Tuning a minibinder against NosL

A lone histidine sat in the middle of our site on the bacterial protein NosL, where a greasy run of helix and loop gave way to polar strands.

The target sequence was: MNFIKKIRTIAGAIGLAAVLTGTMTPAMAHETKCPYCKLAVTQDTKEQDNEVLLRVGNKRIEYRCVMCAFAQSKTKFKGDLTIVAPTNVKSKKVTITRKGGQWSADPSTVVFVYQKGNHKECQELYRAVADEKTAAAYAKNKGFKEAKFLTLAQMIEISK

The starting binder, a helical protein of 85 residues, was: QSAFEREVRRLMRSMSRREARRFLRQVIRGLYAILSMLSSYLQEIQMEEPDDNPNPELDAEIRYTYRQIRIVRRRIRFAKALLAQ

Computed backbone of the complex, before any changes:
């Protein structure tokens, strides 16, 4: 029985006893793995700062950052899609849409703040921000001295 | 009221308030662990299905997994609502 059937059996047959044994990681939020970079994606946290949702057809795929979502949107998925990214403002999100091969964003003023990271597995950190003024304030608040502000078109061009 | 909700309430009847709150936190943690496993599984099967060659068996598995995730999320909401009382 593969891992998939084991999960289905656990989910369908789990009584309170299995939940109470503490055999699973004790977390107040769930985690998945980014299909592109393999780093953790955490949902349902207060910060909600490392989850990007791609929707295509009947699929809803979680990515660590916008770069991962853009890269897979160009190579893995050919149809119309949306990418919903958190911003630097709690509960504010940017929606990026590809329809008929054309890209747009809401807000159309979106900017992507790039600051090279020093994480072992992920060296490039991108953050969607509603507009350039907000992006400048965000970068200043974070002490990003070498931040780059990318347009939607630039993000699409550089993602691979 | 689902069987899960009935069972949680049944177990709580024999608990003090302090015990019930501890129990609910444990239930919530366990449910989030299950949700993480289901979500990881969903990620894997969604990435296996090509856009230009739909697989009915994978599509059915995706729908089933979404349904299980919805059930678990509903159970989390239920347990959190009890904990907030």

That histidine was the target's H30. All structures and binding outcomes were computational predictions, not measurements. Every change was in the binder, and each mutant was compared with the parent sequence, the best design up to then.

We began with I62D and Y64W, both in helix 3. I62 had grazed the target's N58, and Y64 had rested on its R8. Per the model, the pair probably impaired recognition of the target. No reliable pose emerged, so contacts could not tell us why.

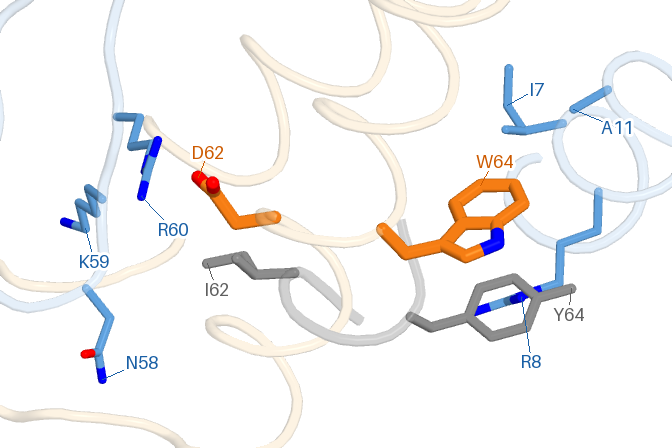
Y64W and I62D by target R8 and N58, with old side chains gray, new ones orange and target residues blue. The close-ups each come from a single predicted structure, whose polar contacts are dashed; the discussion ignores those that don't recur across predictions.

Next came F23M, Y32F and M47Y in helix 2, with Y66F in helix 3. On the target, F23 had brushed L16, Y32 had covered M28 through H30, M47 had met P35, I61, K76 and F77, and Y66 had hydrogen-bonded to the N58 and R60 backbone. Here predicted binding held steady. F66 lost those bonds while Y47 gained one to the target's Q72, perhaps an even trade.

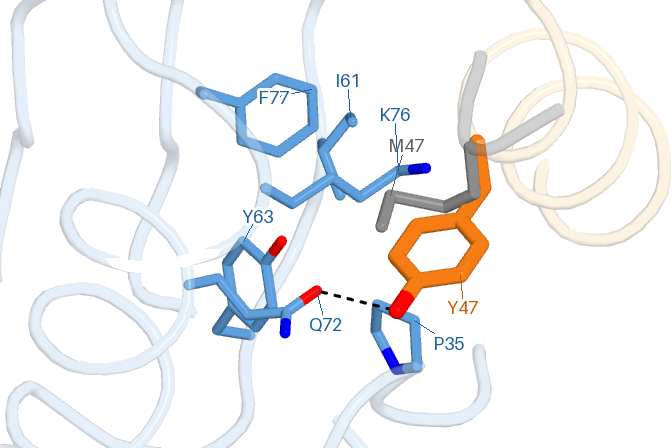
M47Y among target P35, I61, Q72 and K76.

L38R and Y41K replaced helix 2 residues lying against the target's A11 and I4. This binder was predicted to be on par with the parent sequence. Neither new side chain found a lasting partner, suggesting that those hydrophobic contacts were dispensable.

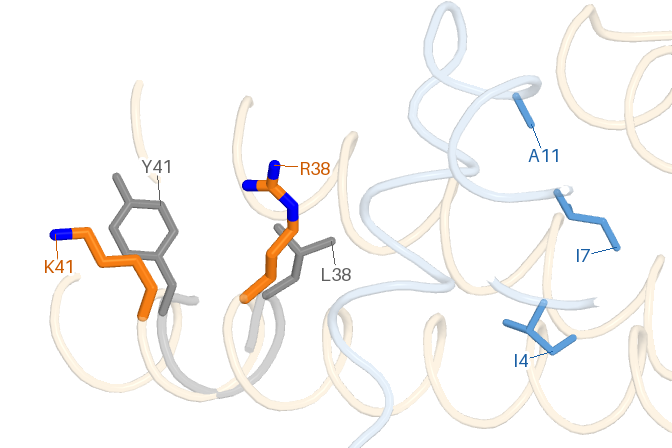
Y41K and L38R near target I4, I7 and A11.

Y41M came with Q43R. Besides Y41's contact with target I4, the binder's Q43 had touched target I61 and E62, bonding to the latter's backbone. The model indicated that recognition probably suffered. No pose was trustworthy, though arginine may have fitted poorly where glutamine met the strand.

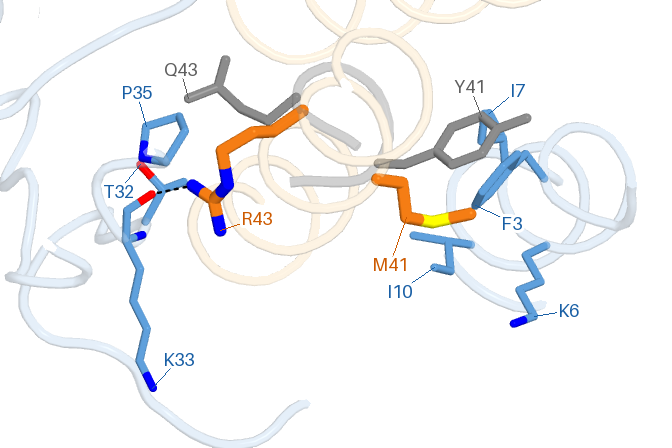
Q43R and Y41M with target I7, T32 and K33.

E49D shortened a loop residue that lay on the target's K59, and Y66Q replaced the tyrosine beside its N58 and R60. Here computed binding rose, and this became the parent sequence. D49 kept a main-chain bond to target K59, Q66 kept one to the N58 backbone, and the binder's Q43 gained one to the target's K33 backbone. A smaller polar residue at 66 may have let the helices settle, but neither change was isolated.

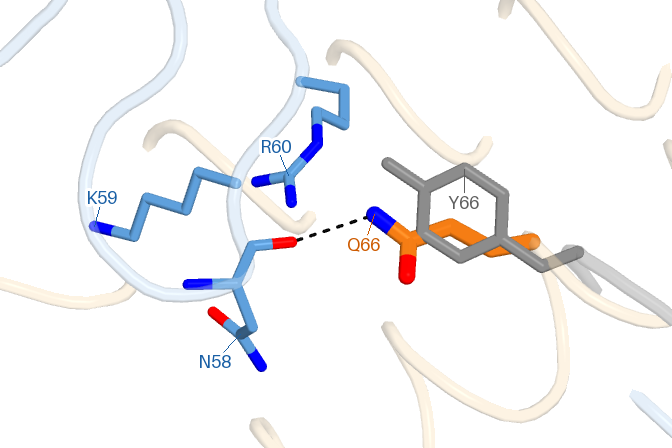
Y66Q beside target N58, K59 and R60.

A3R and L11H altered helix 1, where neither residue then had a regular target contact. The mutant was predicted to match the parent sequence. H11 reached the target's L16 and R3 reached nothing, so these positions seemed peripheral.

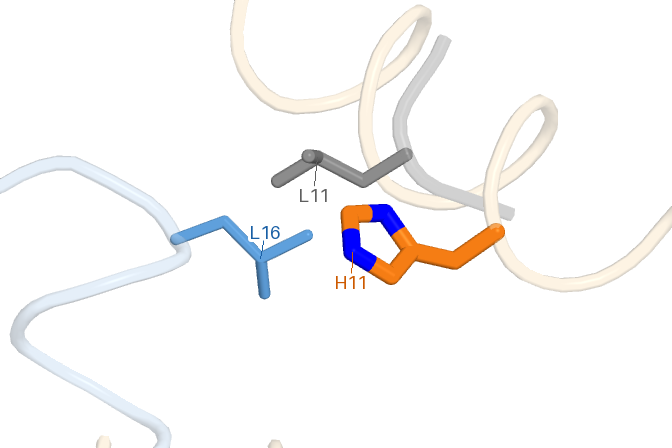
L11H near target L16.

L38Q and the loop change D51G removed side chains then touching the target's I7 and F77, respectively. Per the model, recognition probably stayed intact. Both contacts vanished, again suggesting that position 38 contributed little.

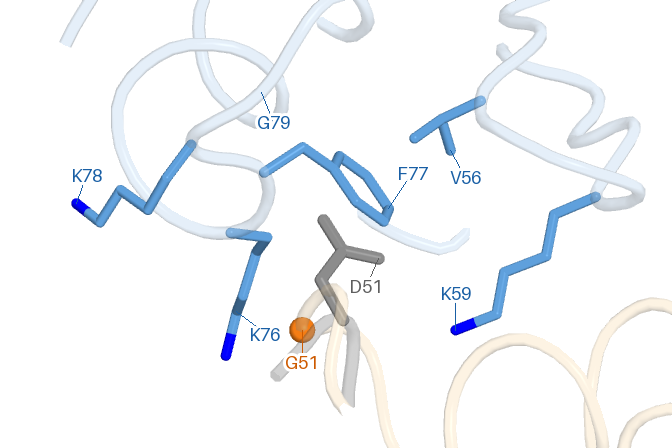
D51G near target K59, F77 and K78.

Q43N shortened the glutamine bonded to the target's K33 and E62 backbone, while D49E restored glutamate beside its K59. Here predicted binding fell. N43 kept both bonds but stopped packing against target E62, and E49 formed a salt bridge with K59. Glutamine's reach may have mattered, and the added charge pair did not rescue the mutant.

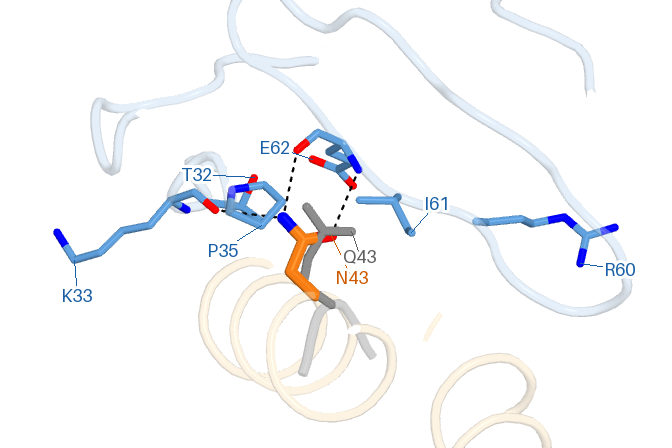
Q43N among target K33, I61 and E62.

S40D changed a helix 2 serine that skimmed the target's E31 and T32, and D49Q revisited the loop bonded to its K59. This was expected to be a better binder, and it became the parent sequence. D40 hydrogen-bonded to target T32, Q49 lay along K59 with the main-chain bond intact, and the binder's Y32 gained a bond to target D44. Any of these could have helped.

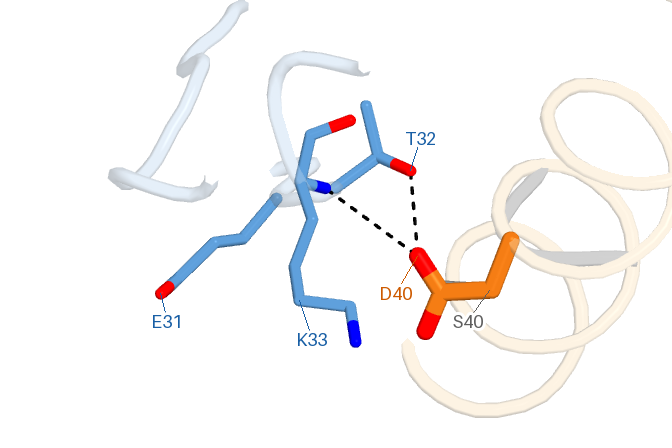
S40D by target E31 and T32, with the old binder laid onto the new pose.

We then saw L42F, Q46I, Q49P and Q66K together. On the target, L42 had grazed R60, Q46 had bonded to K59 and R60, Q49 to K59, and Q66 to N58. Per the model, recognition was probably severely impaired. There was no credible pose. Isoleucine cannot make side-chain hydrogen bonds and proline lacks a backbone NH, so the polar network plausibly broke.

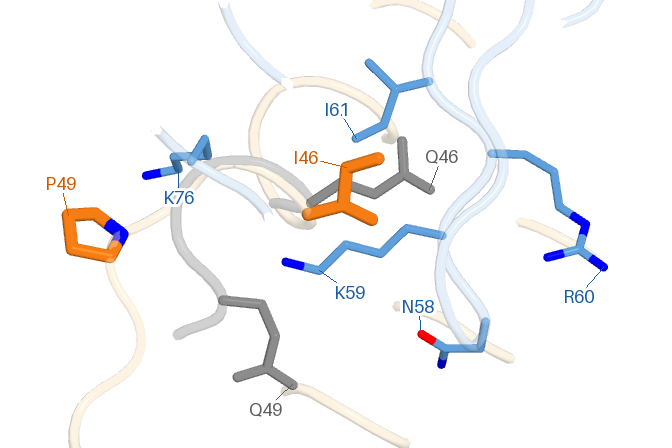
Q46I and Q49P near target K59 and R60, with the mutant laid onto the earlier pose.

R63N and Y64L sat side by side in helix 3. R63 had only brushed the target's N58, and Y64 by then had no stable partner. Here modelled binding rose, and both changes were kept. N63 hydrogen-bonded to target N58, and L64 packed against R8. Leucine probably suited the hydrocarbon stem of that arginine, although the two changes shared the credit.

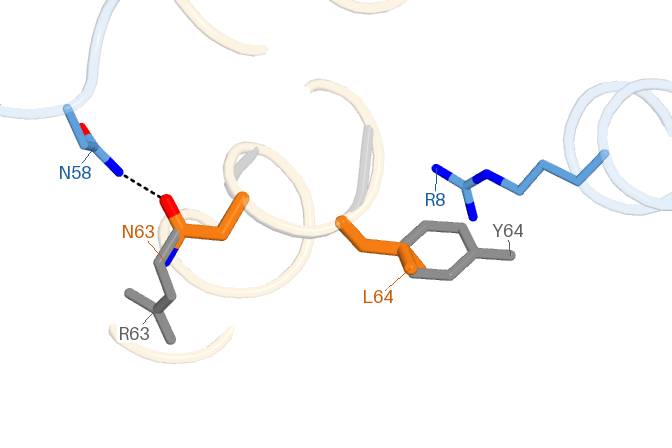
Y64L and R63N by target R8 and N58, with the old binder laid onto the new pose.

E7Q in helix 1 was paired with Y32M. E7 had touched the target's I14, while Y32 had spanned its M28, A29 and H30 and bonded to D44. This binder was predicted to be far poorer than the parent sequence. Q7 moved to target L16, and M32 retained only A29. Since phenylalanine had been tolerated at 32, losing the broad aromatic ring was the likelier cause.

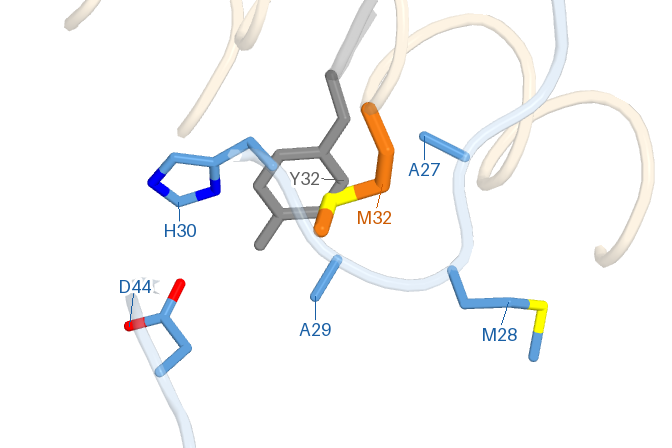
Y32M against target M28, A29, H30 and D44.

Y41E and L42H replaced helix 2 residues that rested on the target's I4 and skimmed its R60. The model suggested weaker recognition. H42 packed on target R60, E41 found no partner, and the binder's E61 lost its salt bridge to target R8. Lysine had shed the I4 contact harmlessly, so the salt bridge was the better suspect.

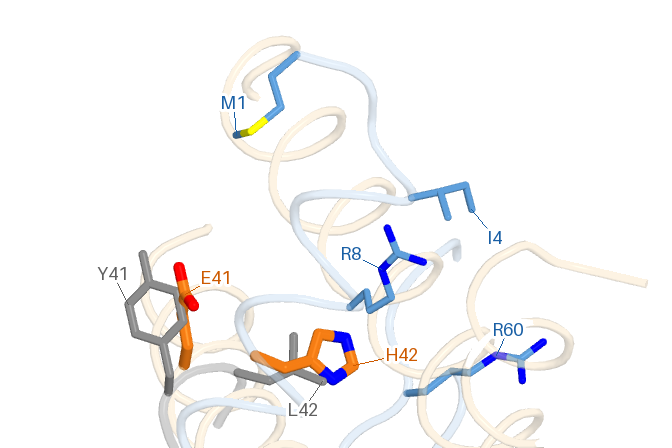
Y41E and L42H near target I4, R8 and R60.

D51E in the loop joined I62L, L64M and L83V in helix 3. On the target, D51 had touched F77 and K78, L64 had packed on R8, and I62 and L83 had grazed N58 and M28. Here predicted binding dropped. L62 settled onto target N58, but E51 lost K78, V83 lost M28 and M64 hardly reached R8. That looser fit at the arginine may have contributed.

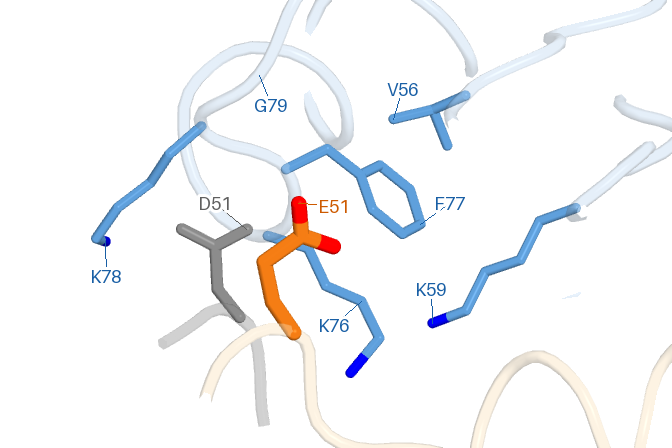
D51E near target F77 and K78.

D40S and M47Q altered the aspartate bonded to the target's T32 and the methionine on its P35 and I61. The mutant was expected to bind far worse than the parent sequence. S40 still bonded to target T32. Q47 bonded to target K76 but left I61, and the binder's Q46 lost its main-chain bond to K59. A polar amide probably suited this greasy patch less than methionine or tyrosine had.

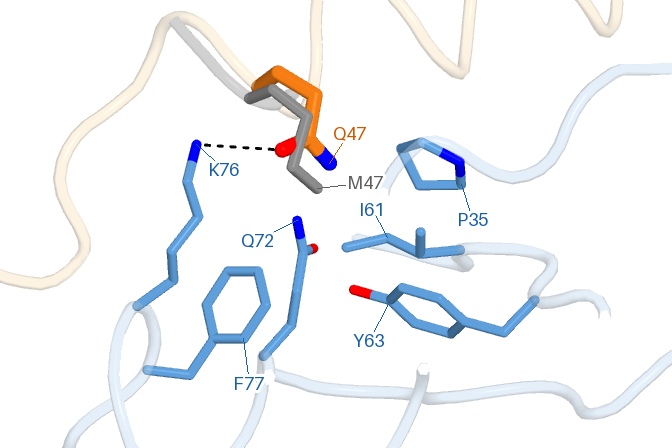
M47Q among target P35, I61 and K76.

G30Y, S36N and L42A in helix 2 came with R75N in helix 3. On the target, G30 and L42 had brushed T21 and R60, while S36 and R75 had bonded to the backbone of E31 and A11. Per the model, recognition probably improved, giving a new parent sequence. Y30 covered target V19, G22, M24 and P26, while A42 and N75 touched little. N36 bonded to target H30 and the backbone of A29 and E31, plausibly because an amide both donates and accepts hydrogen bonds.

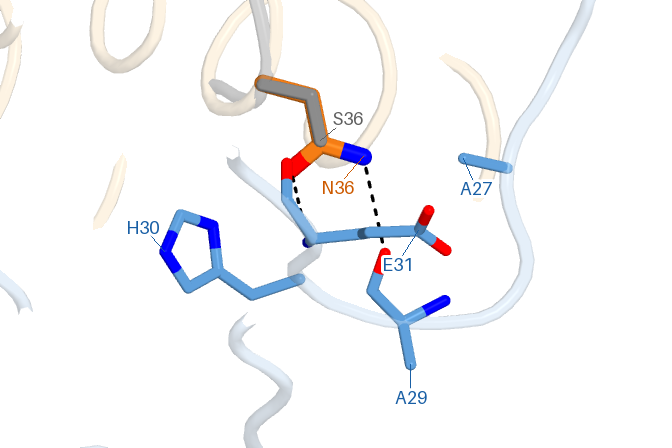
S36N beside target A29, H30 and E31.

Y30G and A33G stripped that tyrosine and a helix 2 alanine resting on the target's M24 and P26. Here computed binding stayed level, and the parent sequence stood. Both glycines barely reached the target, so the preceding gain probably owed little to Y30 and perhaps more to N36.

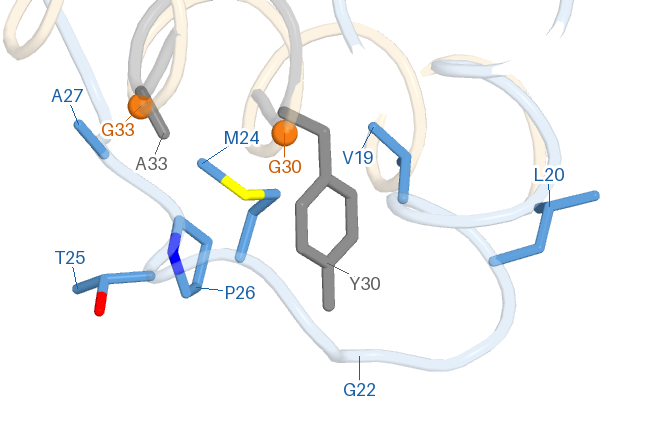
Y30G and A33G near target V19, M24 and P26.

The best design carried G30Y, S36N, S40D, L42A, E49Q, R63N, Y64L, Y66Q and R75N. It had a confidently modelled interface and was predicted to bind far better than the start.

Its sequence was: QSAFEREVRRLMRSMSRREARRFLRQVIRYLYAILNMLSDYAQEIQMEQPDDNPNPELDAEINLTQRQIRIVRRNIRFAKALLAQ

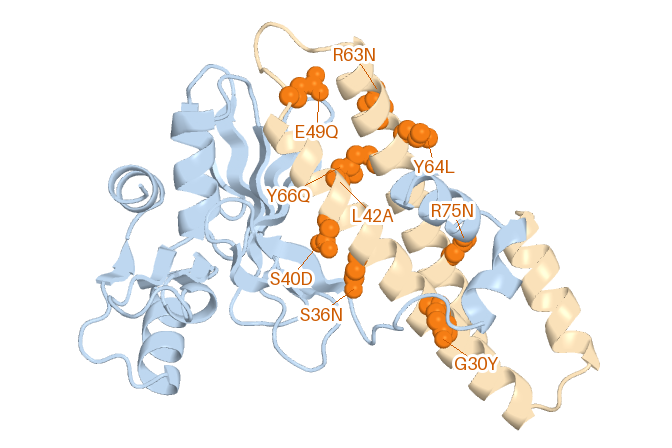
The final complex, with the target pale blue, the binder pale orange and changed side chains as orange spheres.

So what did this target want? The predictions favored two packing anchors: an aromatic ring at binder position 32, over target M28 through H30, and a large, mostly nonpolar residue at 47, by target P35. Between them they favored hydrogen-bonding side chains: N36 at the target's histidine, D40 at its T32, and glutamines at 43 and 46 along its strand backbone. On helix 3, they favored N63 facing target N58, Q66 beside R60, and L64 with E61 at R8. Binder positions 3, 11, 30 and 38 looked forgiving. The changes to avoid, though always tested in company, were methionine at 32, glutamine at 47, arginine or asparagine at 43, isoleucine at 46 and proline at 49.